# Tuning a minibinder against a Saganbacteria aspartic protease

The target is a clan AA aspartic protease from Saganbacteria, or possibly one domain of it. The site is a largely hydrophobic stretch of β-strands, bordered by loops and a helix.

Target sequence: MDGIVNSNFEPLIKIGLLVENKRKDFEAVIDTGFNGFISIPQKIIELTSWQFIGYEAYELASGEIIKDKVYLGDILFCKKKKYTYILSNKTNDILVGTKLFINKVLTINFKSKKVGISDA

Starting 81-residue binder: MRLSATASDAQASLPAYIVPKDEDPENGIDTFEAIVRLPDGLLRQFELRFSEADFGGGDVVVREVTDADGTVYRLRIRLDR

Backbone model:
Amino acid sequence: MDGIVNSNFEPLIKIGLLVENKRKDFEAVIDTGFNGFISIPQKIIELTSWQFIGYEAYELASGEIIKDKVYLGDILFCKKKKYTYILSNKTNDILVGTKLFINKVLTINFKSKKVGISDA
Amino acid sequence: MRLSATASDAQASLPAYIVPKDEDPENGIDTFEAIVRLPDGLLRQFELRFSEADFGGGDVVVREVTDADGTVYRLRIRLDR
């Protein structure tokens, strides 16, 4: 699977989602500092049939506790359908975390602005 | 493997879910994230590893997992055939 580095130096790939019963590709940012599977804007999730299962809580450095809704659903990642744990977010960005890259090699070339994902 | 899950603690049944995390066809052991939903709606996650041999020709395996606060959950994992 191939991706690009954009003009803001963010590594991007395409993720397939079923939105309003149609397969659509979405741009996602790879975030190696995110140790989950995938984080998806709530406004996109609201157009899916994904199952809400509860909340994930985490503590900010300030001590404030944040709770985000969690869903289960299928995504297309690296040409494969993957049933996965989906965090919601209030931003406009889809983030892909390190748990989706288990058993994969991620290559980010900031000079050629290419992203590569292959099996390990 | 496609798996499903249910859970209980010492007091009650709890909703549970399981998603694949890592597939290793060369070693035959797949890794999963099991998720337990607590009564307040918060989720707890546990890593589980399975081969098909763990099911022994049946459909269900039981695993015990322990939360950070010492609570033990009994997970019933079903192989969807």
């Amino acid at each position: 699977m191939d991706g690009i580095v954009n003009s803001n130096f963010e590594p991007l790939i395409k993720i397939g989602l079923l939105v309003e019963n149609k397969r659509k590709d979405f741009e996602a940012v790879i975030d190696t500092g995110f140790n989950g599977f995938i984080s998806i804007p709530q406004k996109i999730i609201e157009l899916t049939s994904w199952q809400f299962i509860g909340y994930e809580a985490y503590e900010l450095a300030s001590g404030e506790i944040i709770k985000d809704k969690v869903y289960l659903g299928d995504i297309l990642f690296c040409k494969k359908k993957k049933y996965t744990y989906i965090l919601s977010n209030k931003t406009n960005d889809i983030l892909v975390g390190t748990k989706l890259f288990i058993n994969k090699v991620l290559t980010i070339n900031f000079k050629s602005k290419k992203v590569g994902i292959s099996d390990a | 493997m496609r798996l499903s899950a249910t859970a209980s603690d010492a007091q009650a049944s709890l909703p549970a879910y399981i998603v694949p995390k890592d597939e290793d066809p060369e070693n035959g052991i797949d890794t999963f994230e099991a998720i337990v939903r607590l009564p307040d709606g918060l989720l707890r996650q546990f890593e589980l590893r399975f081969s098909e041999a763990d099911f022994g020709g049946g459909d269900v395996v039981v695993r015990e997992v322990t939360d950070a606060d010492g609570t033990v959950y009994r997970l019933r994992i079903r192989l969807d055939r």

Nothing here is assayed: the structures and all effects on binding are model predictions.

The binder's strand 2 (including positions 17–23) runs past target I53, L72, Y83, F37 and I102. Its strand 4 (including 41–45) pairs with the backbone of target Y55, while E33 on strand 3 forms a salt bridge with target K99. Mutations always refer to the binder.

## Round 1

K21L/L42A ranks about the same as the start, which stays. Leucine 21 keeps the contacts with target F37 and I102 and removes a positive charge beside target K99. Alanine 42 loses target K67 and only grazes Y55. A gain and a loss may cancel, or both may be minor.

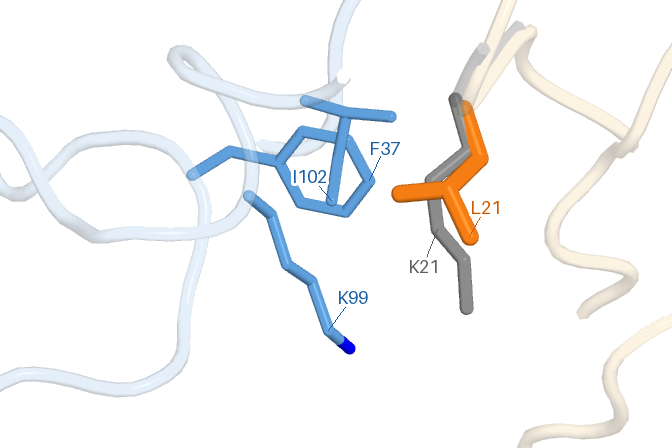
K21L near target F37, K99 and I102, with the old side chain gray, the new one orange and target residues blue. Throughout, dashed lines are the polar contacts of just the one model drawn; the discussion ignores those that don't recur across predictions.

## Round 2

Y17W/K21V is predicted to boost binding and becomes the best design so far. Tryptophan offers a broader ring to the same target residues, I53 and L72. Valine stays against target F37 and I102 without lysine's charge near K99. Either could explain the gain, which comes despite binder D22 losing touch with target I102.

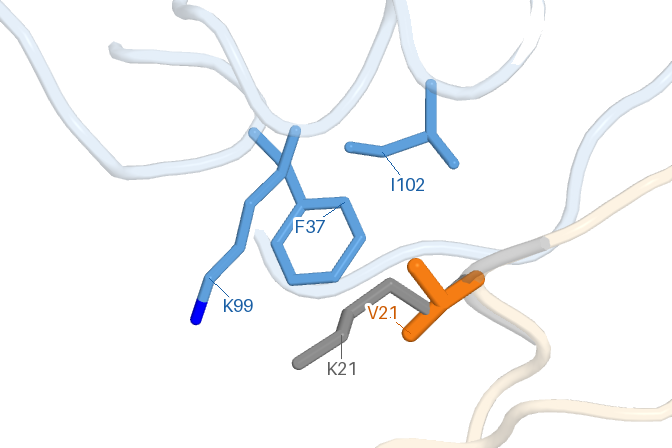
K21V with target F37, K99 and I102.

## Round 3

V21L/E23D/L42Y leaves predicted binding essentially unchanged and is not kept. Leucine 21 trades target I102 for K99, and the shorter aspartate 23 drops a salt bridge to target K82. Tyrosine 42 adds contact with target E56 and A57, without a net benefit.

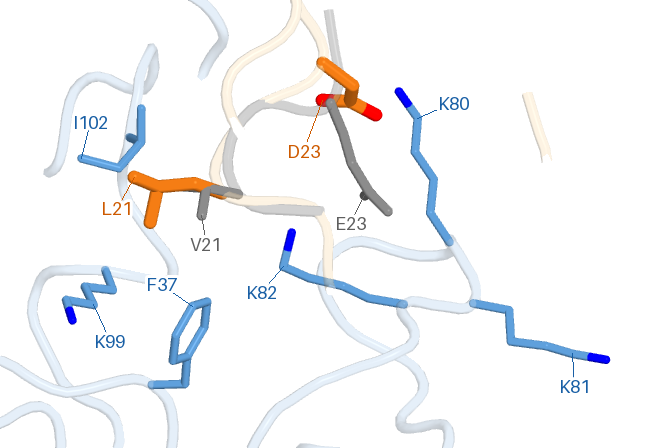
V21L/E23D with target F37, K82, K99 and I102.

## Round 4

V19G/E33S is a large predicted loss. Valine 19 rests against target Y83 and T84, whereas glycine merely brushes L72 and Y83 and probably loosens the strand. Serine 33 gives up both target F37 and the K99 salt bridge. Binder P20 picks up contacts, apparently too little to compensate.

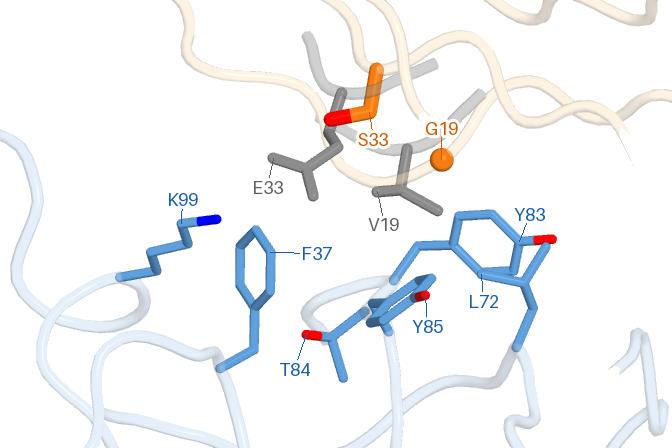
V19G/E33S with target F37, Y83, T84 and K99.

## Round 5

V21E/R37L/L43F ranks far worse. The complex cannot be modelled reliably, so the new contacts are unknown. Glutamate puts a charge where valine meets hydrophobic target F37 and I102, and phenylalanine may crowd L43's niche among target I53, Y55, V70 and Y85. Binder R37's hydrogen bond to the target I53 backbone is also at risk.

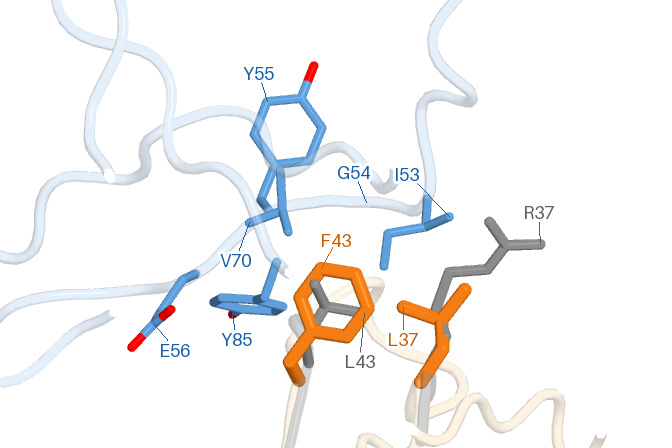
L43F/R37L with target I53, Y55, V70 and Y85.

## Round 6

E33Q/L43N is expected to reduce affinity. Glutamine 33 keeps target F37 but turns the K99 salt bridge into a neutral hydrogen bond. Asparagine 43 retains the backbone pairing and hydrogen-bonds to target Y85, yet loses the packing against I53, Y55 and V70. The new polar bonds seem a poor trade.

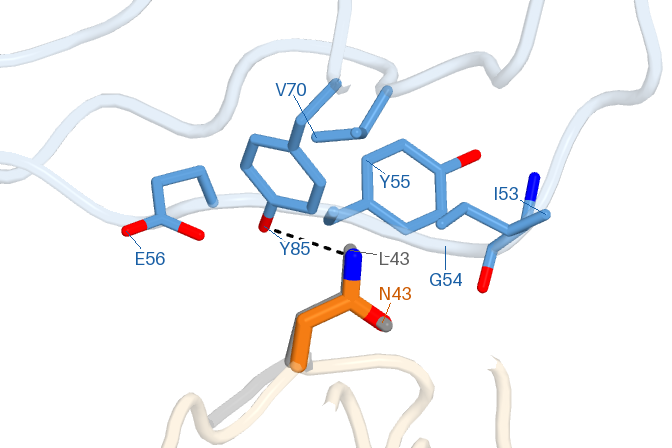
L43N with target I53, G54, Y55, V70 and Y85.

## Round 7

D22A/G57P/I77V is predicted to stabilize the complex and is carried forward along with Y17W/K21V. Alanine 22 exchanges a hydrogen bond to target N103 for nonpolar contact with I102 and N103, and binder E23 gains a backbone hydrogen bond to N103. Positions 57 and 77 lie away from the interface, though proline could stiffen its loop. The credit cannot be divided among the three.

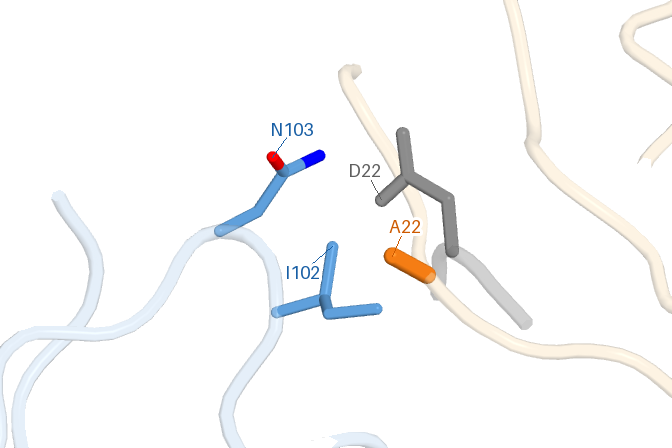
D22A with target I102 and N103.

## Round 8

I18F/A22L/L42I ranks worse than the new best design so far. Position 18 still only skims target Y83, and leucine 22 reaches the same partners as alanine. Isoleucine 42 holds target K67 but loses Y55. Binder V21 and E23 also lose backbone hydrogen bonds to target K82 and N103, suggesting that strand 2 shifts.

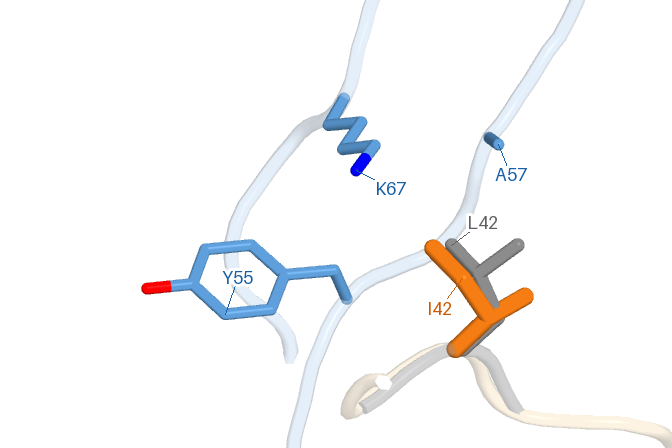
L42I with target Y55, A57 and K67.

## Round 9

A22V/L42T/L43R is predicted to diminish binding sharply. Valine 22 keeps alanine's partners, but threonine 42 no longer engages the target. Arginine 43 leaves the hydrophobic niche for a salt bridge with target E56. The backbone pairing with target Y55 disappears, as do strand 2's hydrogen bonds to K82 and N103, which likely outweighs any new charge pairing.

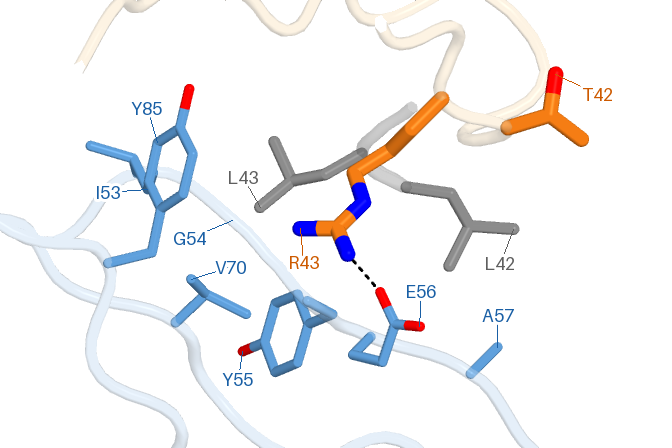
L43R/L42T with target Y55, E56, V70 and Y85.

## Round 10

W17Y/V21K/A22D is a predicted loss. It restores the starting interface residues while keeping binder P57 and V77, so those two alone do not account for the progress. Aspartate 22 recovers its hydrogen bond to target N103, but position 21 loses its backbone bond to K82. The less polar trio seems to suit this surface better.

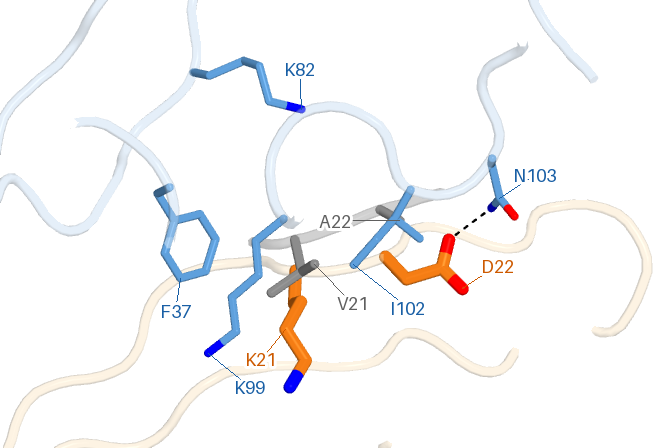
V21K/A22D with target F37, K82, I102 and N103.

## Round 11

W17I/P20Y is expected to reduce affinity. Isoleucine still meets target I53 and L72, with less surface to offer. Tyrosine 20 lacks proline's backbone hydrogen bond to target K82 and sits only loosely by Y83, while binder V19 loses Y83 and T84. Either mutation could be responsible.

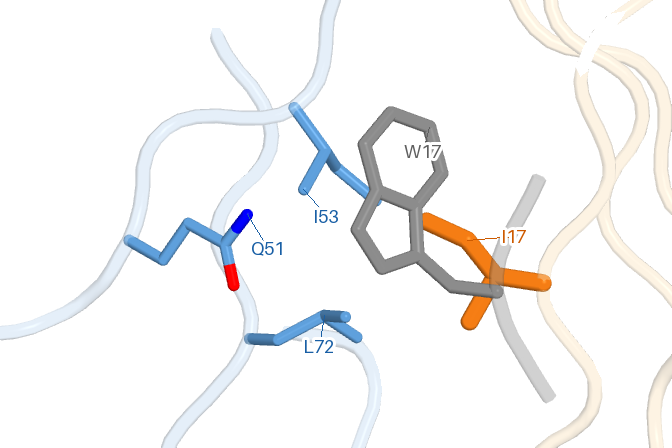
W17I with target Q51, I53 and L72.

## Round 12

I18M/V19H/A22H is predicted to destabilize the complex severely. Methionine 18 loses an already marginal contact. Histidine 19 leaves target Y83 for F37 and Y85, and histidine 22 hydrogen-bonds to N103 but loses I102. Binder V21 and E23 shed their backbone bonds too, so the larger polar rings may displace the strand.

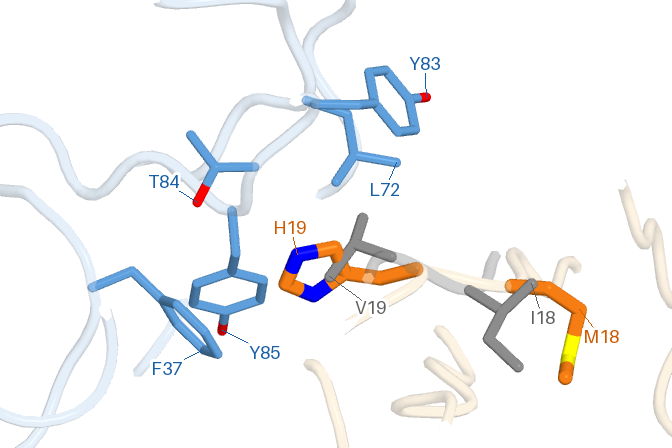
V19H/I18M with target F37, Y83, T84 and Y85.

## Round 13

S13R/V19I/P20L ranks about level, so the best design so far stands. Loop position 13 stays clear of the target. Isoleucine 19 preserves valine's contacts and adds target Y85, while leucine 20 loses the K82 backbone bond and most contact with Y83. Proline therefore looks replaceable, at least alongside I19.

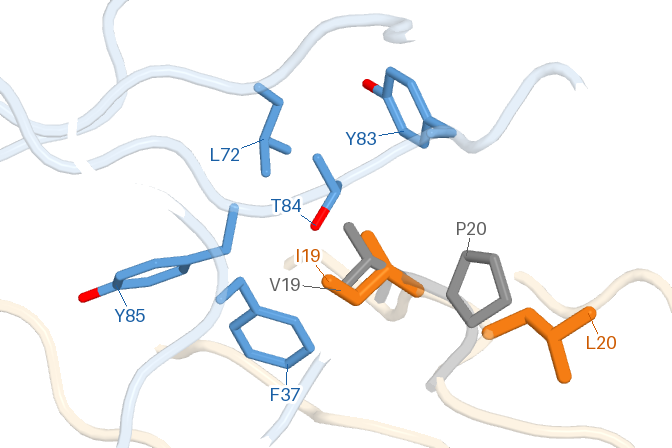
V19I/P20L with target Y83, T84 and Y85.

## Round 14

D24Q/E33K/L43I is predicted to diminish binding. Glutamine 24 drops a faint contact with target N103. Lysine 33 touches target F37 and Y85, but its reversed charge ends the K99 salt bridge. Isoleucine 43 keeps the backbone pairing yet loses packing against target I53 and Y55, hinting that shape matters here as well as hydrophobicity.

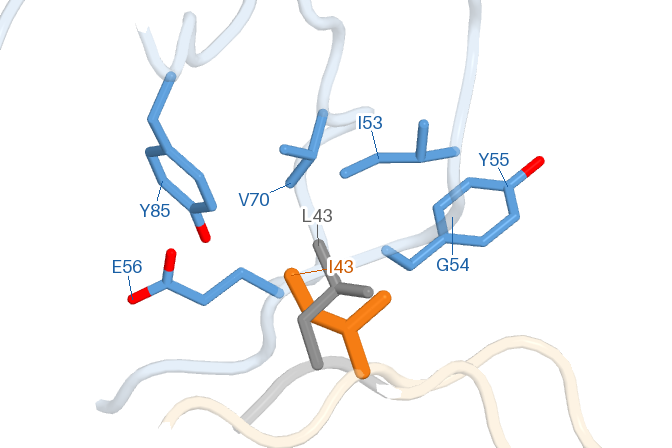
L43I with target I53, Y55, V70 and Y85.

## Round 15

P20D/E23A/L43E ranks far worse. Aspartate 20 gains hydrogen bonds to the target Y83 backbone, while alanine 23 loses the bond to N103. Glutamate 43 hydrogen-bonds to target Y85 but abandons the hydrophobic contacts and sits near the like-charged E56. Strand 4's pairing with target Y55 is lost, plausibly the main cost.

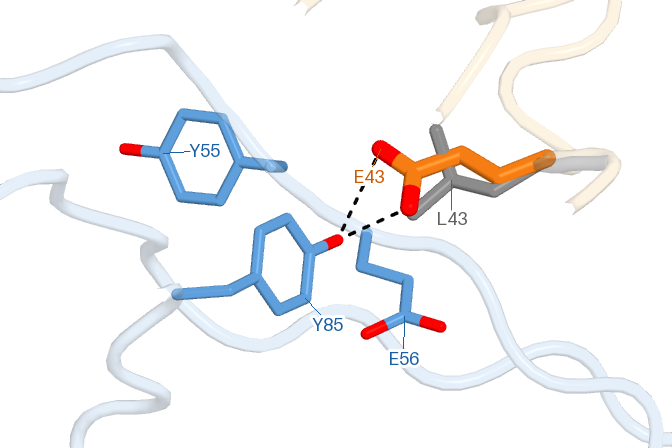
L43E with target Y55, E56 and Y85, the old binder overlaid on the new pose.

## Round 16

D24F/R37N is a predicted loss. Phenylalanine 24 leans on target N103, while binder A22 loses that contact. Asparagine 37 still hydrogen-bonds to the target I53 backbone, as arginine does. These small contact changes do not clearly explain the result.

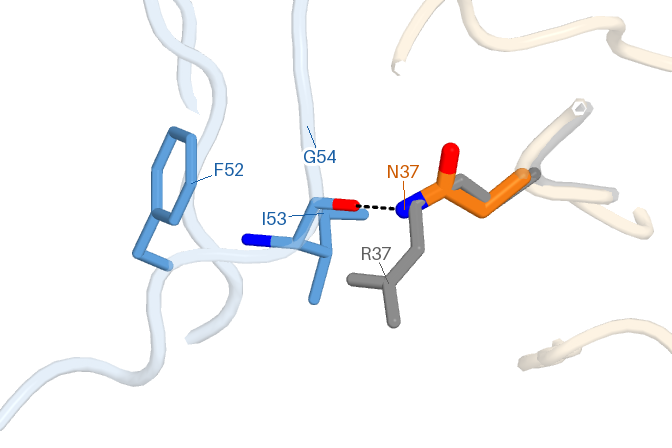
R37N with target F52, I53 and G54.

## What this target wants

The best design overall comes from round 7 and carries Y17W/K21V/D22A/G57P/I77V. It ranks far better than the start, and its interface is predicted with confidence.

Final sequence: MRLSATASDAQASLPAWIVPVAEDPENGIDTFEAIVRLPDGLLRQFELRFSEADFGPGDVVVREVTDADGTVYRLRVRLDR

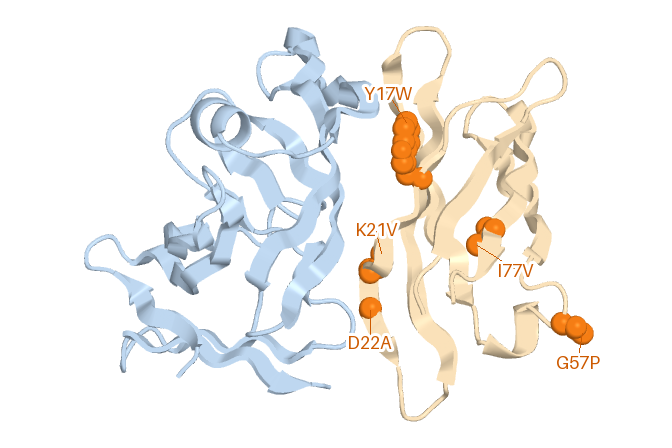
The final complex, with the target pale blue, the binder pale orange and side chains that differ from the start as orange spheres.

Every round changes several residues, so preferences at single positions are inferences. Along strand 2, the predictions favor nonpolar side chains: tryptophan at 17 over target I53 and L72, valine or isoleucine at 19 against Y83 and T84, valine or leucine at 21 by F37, and alanine at 22 by I102 and N103.

On strand 4, they favor leucine at 43, nestled among target I53, Y55, V70 and Y85, with the backbone pairing to Y55 intact. Position 42 looks more tolerant. On strand 3, they favor glutamate at 33 opposite target K99. Every design that replaces L43 or E33 ranks worse.

The predictions argue against polar or charged residues at 43, glycine or histidine at 19, a charge at 21 and bulk at 22. They also caution against gaining a hydrogen bond or salt bridge at the expense of hydrophobic packing and strand pairing.